# Fitting an antibody to a greasy patch among charges

How does a binder cover a hydrophobic patch while satisfying the charges around it? Burying nonpolar surface pays, but stripping water from a lysine or carboxylate costs energy unless a partner takes its place. That is the problem this site poses on an NAD-binding protein from Rhodobacterales. Nothing here rests on measurement: every structure and every effect is predicted.

Target sequence: MTAKVLNNMLAASHTAMTRLVLDWGDTQGVDEDKLLALIASASGQNWLASGFDAIEFARDGFGDDNSIGILAKDVSAALYIAPDSNTALPEAVQTAIRQLKPRVKS

Starting antibody Fv: VH: EVQLVQSGAELKKPGESLKISCKASGYSFELHDIVWVRQMPGEGLEWMGSILPALDEIRYSLSFEGRVTFSVDKSTTTAYLQWSSLKVSDSAIYYCAREVEFEPFIDYFDPWGQGTLVTVSS VL: DIVMTQSPSSLSASVGDRVTITCRASQSIGFLLNWYQQKPGKAPKVLIYAASRLQSGIPSRFSGSGSGSHFTLTISSLQPEDFATYYCQEYYSRGPLTFGQGTKVEIK

Modelled complex:
Amino acid sequence: MTAKVLNNMLAASHTAMTRLVLDWGDTQGVDEDKLLALIASASGQNWLASGFDAIEFARDGFGDDNSIGILAKDVSAALYIAPDSNTALPEAVQTAIRQLKPRVKS
Amino acid sequence: EVQLVQSGAELKKPGESLKISCKASGYSFELHDIVWVRQMPGEGLEWMGSILPALDEIRYSLSFEGRVTFSVDKSTTTAYLQWSSLKVSDSAIYYCAREVEFEPFIDYFDPWGQGTLVTVSS
Amino acid sequence: DIVMTQSPSSLSASVGDRVTITCRASQSIGFLLNWYQQKPGKAPKVLIYAASRLQSGIPSRFSGSGSGSHFTLTISSLQPEDFATYYCQEYYSRGPLTFGQGTKVEIK
Repeated sequence: MTAKVLNNMLAASHTAMTRLVLDWGDTQGVDEDKLLALIASASGQNWLASGFDAIEFARDGFGDDNSIGILAKDVSAALYIAPDSNTALPEAVQTAIRQLKPRVKS
Repeated sequence: EVQLVQSGAELKKPGESLKISCKASGYSFELHDIVWVRQMPGEGLEWMGSILPALDEIRYSLSFEGRVTFSVDKSTTTAYLQWSSLKVSDSAIYYCAREVEFEPFIDYFDPWGQGTLVTVSS
Repeated sequence: DIVMTQSPSSLSASVGDRVTITCRASQSIGFLLNWYQQKPGKAPKVLIYAASRLQSGIPSRFSGSGSGSHFTLTISSLQPEDFATYYCQEYYSRGPLTFGQGTKVEIK
């Protein structure tokens, strides 16, 4: 339970950051497939980036009952059971997750 | 091949202790929860709780907390379910299963052990 | 705790029949639902996970659908080896986890 909650915070963070990185890549004309391949071989490697084509929800936007929404709820659970200091980063991740829109492959 | 092999059927009397085993093979034992499920005669499946070997993180269902103990031996990749004092109402089939997670919030039990029949009668 | 209610509790059917089993949750659980099959004297086996995803090695006549609080398992053409008890299981609560009470499918 605690281990799963901690892992899911990382999964939420990977989702938020990878999606942001891909969005910023779009504004700079960076090919999504090439960027993901680079990330998979480099220090930015993470579960979402490496599995982006295989993970069913990787491109989803936020919905109350979809995978993206469940990640936000998991961060809330983590914040509730380990509430001490240093909550700003998890809260920022949760905000970013709630703002995700569907990502269309060009 | 991933396998969970459970110890054999037990015939016990009320008040006796019992420890049954679940031997795992074919996967990274420490990284997946082992769950325990009770099935009383003629009834459905009831989640008893889980143990994560890597961290000895144990969770009991409220119905079973204080009534059973979960443990693991990482060197033999074996999980254990233990009673200190059996009751007739503990008569059931007990399954172990591996909890598998393919995504952070998608998981299920696969495989299951073959079950251990525990009969407690005076 | 989340209560999972299956219907029907039992049914009789013939080989070749289309069978539908439902599972209702006492609150929304998104898609966090599994289906298991248990044959007499055997351990349960996962058929469907995440409401609708078919486990590897499971015949395509099995399908799952639904989200929120209402879910169905469908067997499009019942085979002799499908006579078993079927259980839904939520994993939204992260523990305690809850199984439905089971649906027994018997030969007519």

Numbering runs sequentially along each chain. Each candidate is compared with the parent, the best design so far.

## 1. Light-chain G30A

G30, in CDR-L1, grazes target D65. Does G30A enhance predicted affinity?

Result: Yes, and it becomes the parent. The added methyl rests against D65, probably filling a small gap, and alanine may also steady the loop.

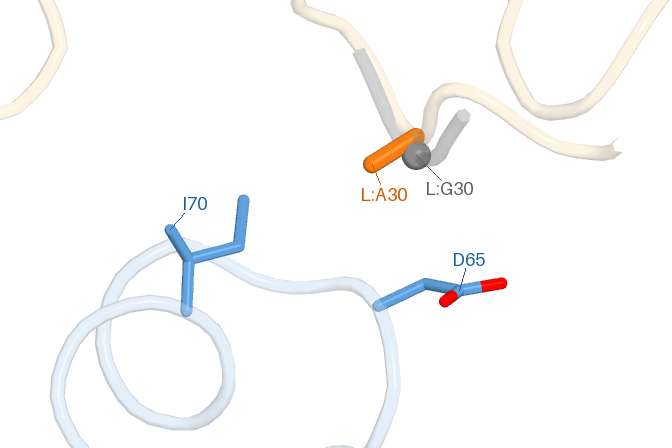
Light-chain G30A near target D65 and I70, with the old side chain gray, the new one orange and target residues blue. Only one of the repeated predictions is pictured each time, with dashes for its possible hydrogen bonds; some don't hold up in repeat predictions, and the text doesn't count them.

## 2. Heavy-chain D33E, light-chain R53Y

D33, in CDR-H1, brushes target K4; R53, in CDR-L2, forms a salt bridge with target E56. Is this candidate predicted to raise, reduce or preserve affinity?

Result: It roughly preserves it, so the parent stays. E33 skims target M1, while Y53 lies against E56 and hydrogen-bonds to it, perhaps compensating for the lost charge pair.

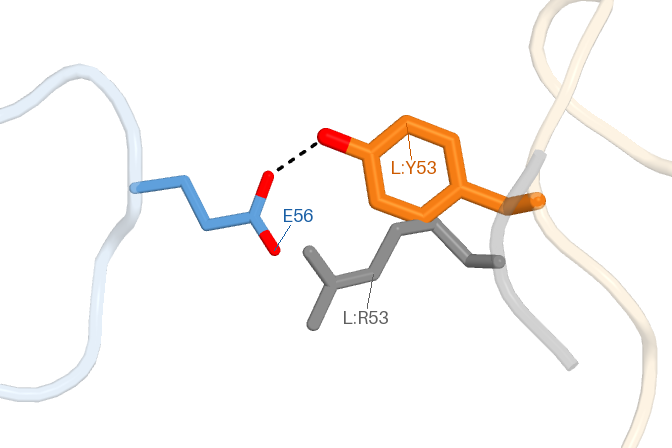
Light-chain R53Y beside target E56.

## 3. Heavy-chain L52F, light-chain F31W/G95L

L52 grazes target A3, and G95 target M1. F31 lies against target N66, S67 and I70. Does this candidate retain less predicted affinity?

Result: Yes, far less. No reliable binding pose emerges. Every swap adds bulk, so crowding is plausible, but we cannot single one out.

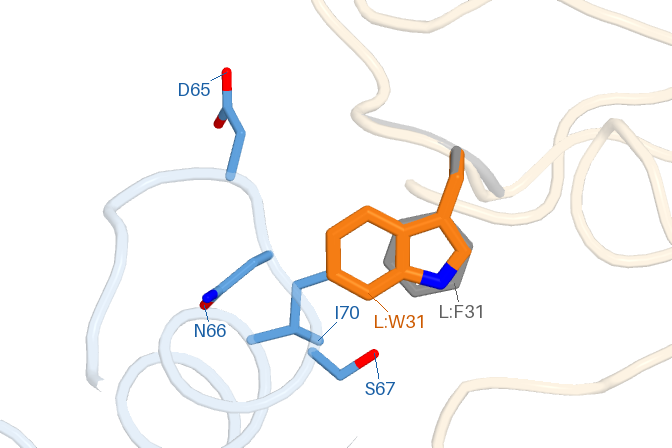
Light-chain F31W, laid onto the parent's pose, with target D65, N66, S67 and I70.

## 4. Light-chain A30S/R53N/S93T

A30 touches target D65, R53 pairs with target E56, and S93 has no steady partner. With these swaps, would we expect a poorer binder?

Result: Yes, a poorer one is predicted. Its pose is uncertain, so contacts cannot explain the decline, though asparagine lacks arginine's reach and charge.

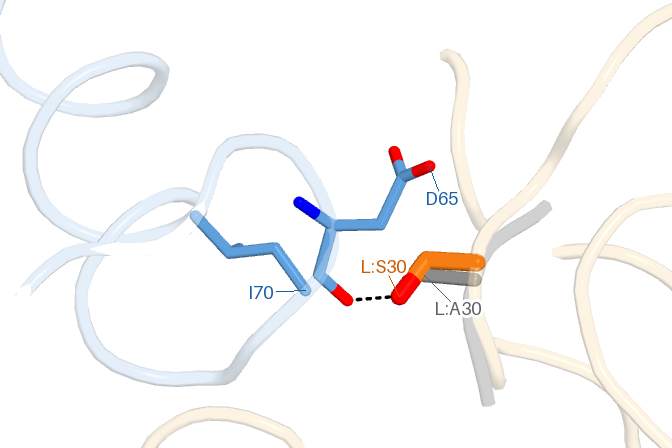
Light-chain A30S near target D65 and I70.

## 5. Heavy-chain E99D/F105L

In CDR-H3, E99 pairs with target K4, and F105 covers the target patch of F57, S67, I70 and L71. Is predicted binding stronger, weaker or unchanged?

Result: Weaker. D99 scarcely reaches K4, and L105 loses F57. Either shortened side chain could be responsible.

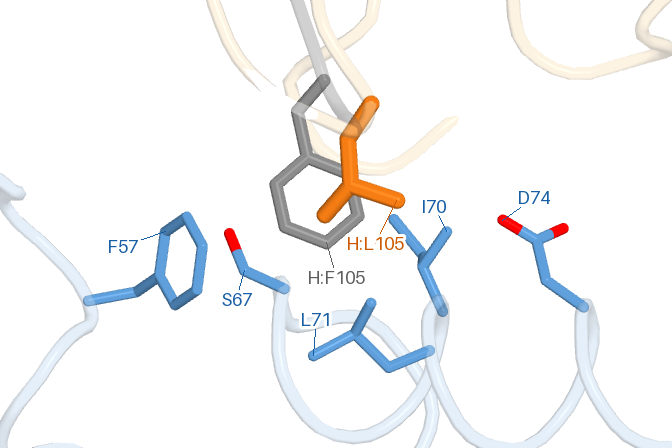
Heavy-chain F105L with target F57, S67, I70, L71 and D74.

## 6. Heavy-chain E101I, light-chain R94Y

E101 leans on target K4. R94, in CDR-L3, touches target M1 and forms a salt bridge with target D74. True or false: these swaps strengthen predicted binding?

Result: True, and both carry forward. I101 still meets K4. Y94 contacts target M1, V5, K73 and A77 and hydrogen-bonds to K73 and D74. Its ring and hydroxyl seem suited to this mixed surface, although the swaps share the credit. The gain comes despite losing the R94 salt bridge and heavy-chain E99's bridge to K4.

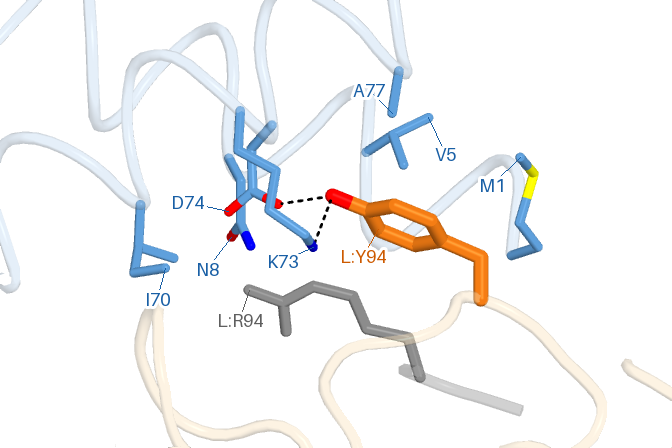
Light-chain R94Y with target M1, V5, K73, D74 and A77.

## 7. Heavy-chain R59Y, light-chain R53N

R59, in CDR-H2, rests on target M1; R53 pairs with target E56. Is predicted affinity enhanced?

Result: No, it is diminished. Y59 keeps M1 and adds a hydrogen bond to target T2, but N53 has no steady contact. Both R53N candidates fall behind, suggesting that E56 needs a partner long enough to reach it.

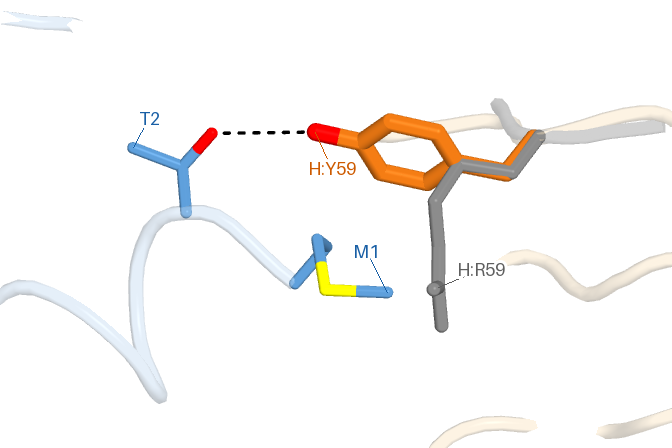
Heavy-chain R59Y beside target M1 and T2.

## 8. Heavy-chain F105N

F105 spans target F57, S67, I70 and L71. Is asparagine here predicted to be affinity-enhancing, affinity-reducing or neutral?

Result: About neutral, and the parent stays. N105 keeps I70 and hydrogen-bonds to the backbone of S67, which may offset the lost nonpolar contact.

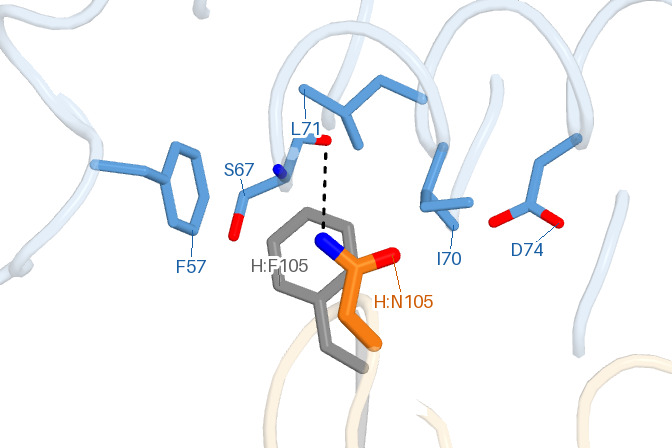
Heavy-chain F105N with target F57, S67, I70 and L71.

## 9. Heavy-chain F105P

Take the same ring over the same patch. Does proline retain less predicted affinity?

Result: Yes, less. P105 touches only target S67 and I70, while heavy-chain P104 loses target L71 and I101 loses target K4. Proline apparently uncovers the patch without offering asparagine's hydrogen bond.

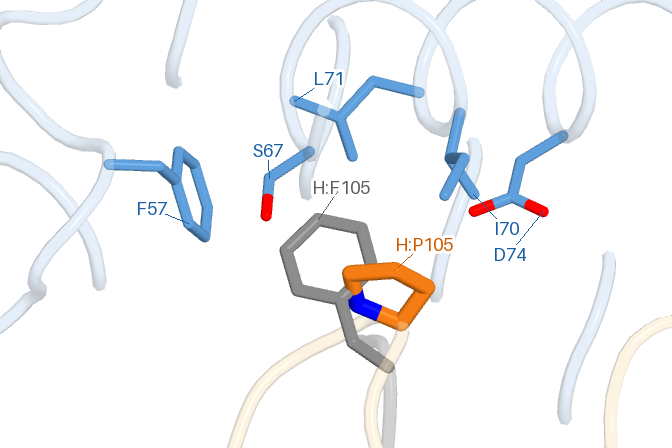
Heavy-chain F105P with target F57, S67, I70 and L71.

## 10. Heavy-chain D107Y, light-chain F31Y/Y92R

D107 forms a salt bridge with target K4, and F31 touches target N66 and S67. Y92 lies against target K73 and hydrogen-bonds to it through backbone. Would these swaps make a poorer binder?

Result: Yes, a much poorer one is predicted. Y31 gains a hydrogen bond to S67, but Y107 merely touches K4, though heavy-chain D33 now pairs with that lysine. R92 loses K73, perhaps through charge repulsion.

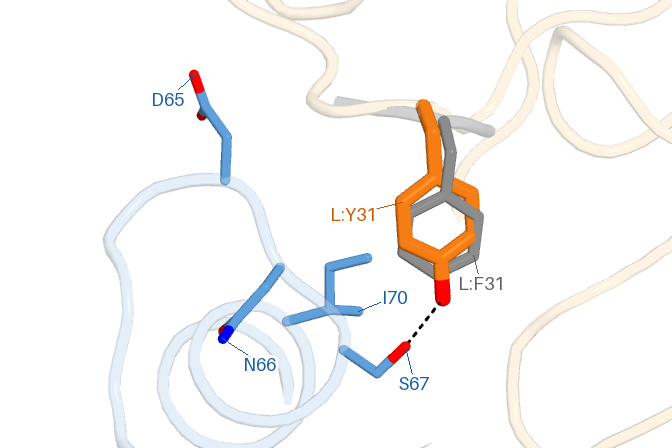
Light-chain F31Y with target D65, N66, S67 and I70.

## 11. Heavy-chain E103F/P104F/F105P

E103 has no steady contact, P104 touches target N8, W47 and L71, and F105 covers the patch. Stronger predicted binder, weaker, or no change?

Result: Stronger, and all three swaps enter the parent. F104 takes over target F57, S67, I70 and L71, while P105 touches F57. F103 finds no steady partner, but heavy-chain F102 now meets target A3 and N7. F105P hurt on its own; here it is probably tolerated because the neighbor supplies the ring.

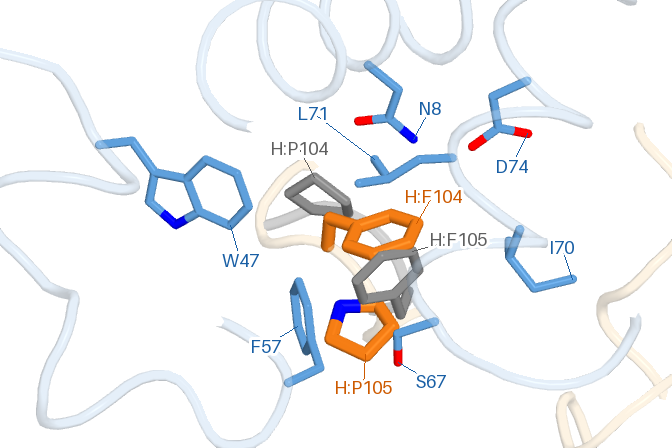
Heavy-chain P104F/F105P with target N8, W47, F57, S67, I70 and L71.

## 12. Heavy-chain L55Y/F104Y, light-chain Y92H

L55 brushes target A3, F104 occupies the patch, and Y92 holds target K73. True or false: this candidate strengthens predicted binding?

Result: False; it is far weaker, with no dependable pose. Burying a hydroxyl in the patch could be costly, but the other swaps may matter as much.

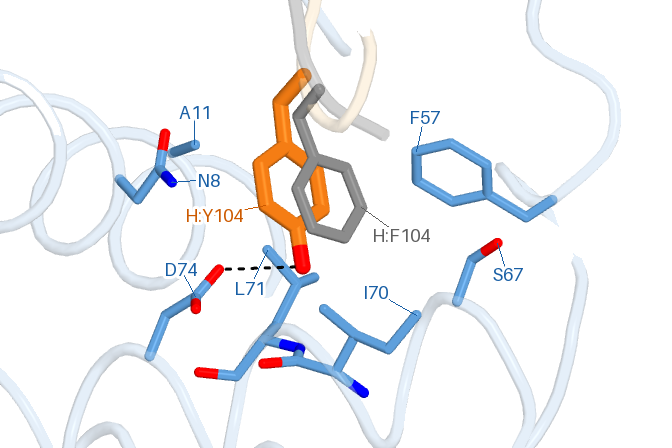
Heavy-chain F104Y with target F57, S67, I70 and L71.

## 13. Heavy-chain D107N, light-chain Y92R/Y94I

D107 pairs with target K4, Y92 holds target K73, and Y94 hydrogen-bonds to target K73 and D74. Is predicted affinity enhanced?

Result: No, it is greatly diminished, and the binder cannot be placed reliably. Removing a charge and both tyrosines plausibly leaves these target residues short of partners.

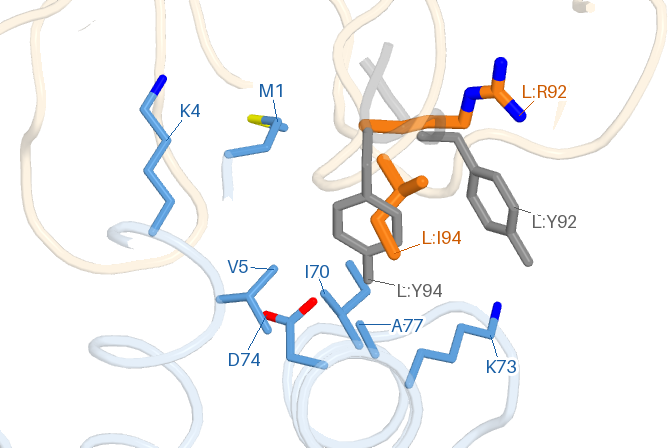
Light-chain Y92R/Y94I with target M1, K4, V5, K73 and D74.

## 14. Light-chain S28N/Y92T

S28 grazes target D65, and Y92 lies along target K73. Do these swaps raise, reduce or preserve predicted affinity?

Result: They reduce it sharply. N28 hydrogen-bonds to D65, but T92 loses K73, and light-chain L32 and Y94 also shed contacts. The tyrosine at 92 may help seat the surrounding loops.

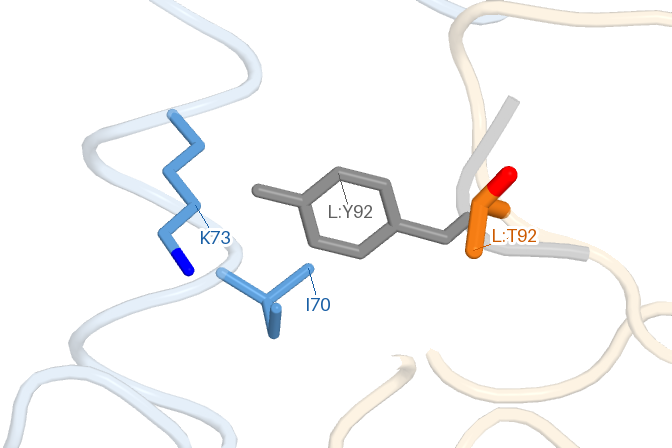
Light-chain Y92T near target I70 and K73.

## 15. Heavy-chain V100I/I101V, light-chain R53K

V100 has no steady contact, I101 touches target K4, and R53 pairs with target E56. Does this candidate retain less predicted affinity?

Result: No, it holds more and becomes the parent. I100 stays clear of the target, V101 keeps K4, and K53 keeps the salt bridge. Heavy-chain F104 gains target N8 while light-chain Y94 loses K4. These small shifts do not clearly explain the improvement.

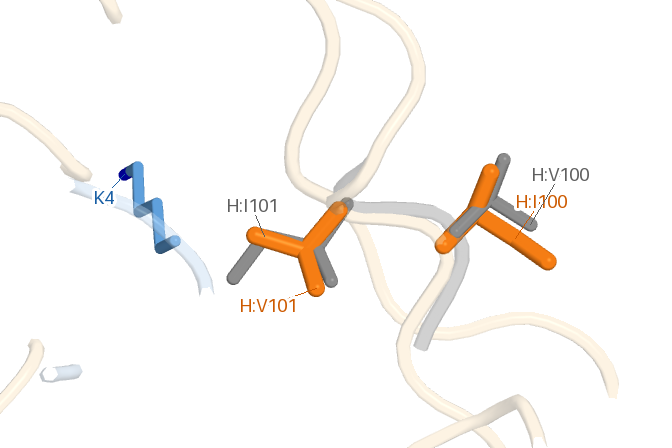
Heavy-chain V100I/I101V near target K4.

## 16. Light-chain F31H/Y92H

F31 rests against target N66, S67 and I70; Y92 holds target K73. Would histidine at both positions make a poorer binder?

Result: Yes, a far poorer one is predicted. H31 hydrogen-bonds to S67 and the backbone of target D65 but loses I70. H92 only skims K73, and light-chain Y94 loses that lysine too. The new polar bonds seem insufficient compensation.

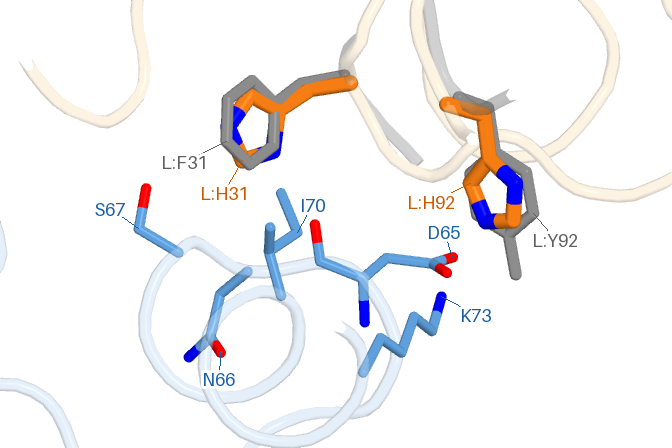
Light-chain F31H/Y92H with target D65, N66, S67, I70 and K73.

## What does this target want?

Candidate 15 is the best overall, predicted to bind far better than the start through a confidently modelled interface. It carries heavy-chain V100I/E101V/E103F/P104F/F105P and light-chain G30A/R53K/R94Y.

Final sequence: VH: EVQLVQSGAELKKPGESLKISCKASGYSFELHDIVWVRQMPGEGLEWMGSILPALDEIRYSLSFEGRVTFSVDKSTTTAYLQWSSLKVSDSAIYYCAREIVFFFPIDYFDPWGQGTLVTVSS VL: DIVMTQSPSSLSASVGDRVTITCRASQSIAFLLNWYQQKPGKAPKVLIYAASKLQSGIPSRFSGSGSGSHFTLTISSLQPEDFATYYCQEYYSYGPLTFGQGTKVEIK

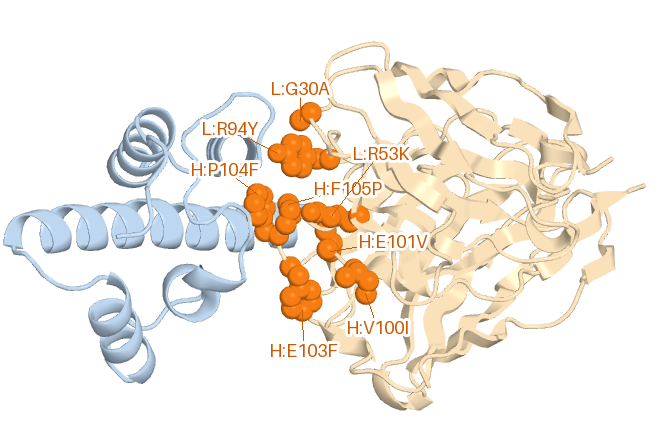
The final complex, with the target pale blue, the binder pale orange and side chains that differ from the start as orange spheres.

The predictions favor a phenylalanine at heavy-chain 104, beside P105, covering target F57, S67, I70 and L71. Light-chain F31 and L32 add cover over I70, and the small A30 fits against target D65. They also favor tyrosines at light-chain 92 and 94, with rings along target K73 and the Y94 hydroxyl available to K73 and D74.

Around these, the preferred design pairs heavy-chain D107 with target K4, flanked by nonpolar V101 and F102, and gives target E56 a long, positive side chain at light-chain 53. Heavy-chain E57 and R59 hold the target's N-terminus.

The predictions discourage asparagine at light-chain 53, proline at heavy-chain 105 without a neighboring aromatic ring, and adding bulk at several close contacts at once. Above all, they favor keeping light-chain Y92: every candidate replacing it falls far behind, although none changes it alone.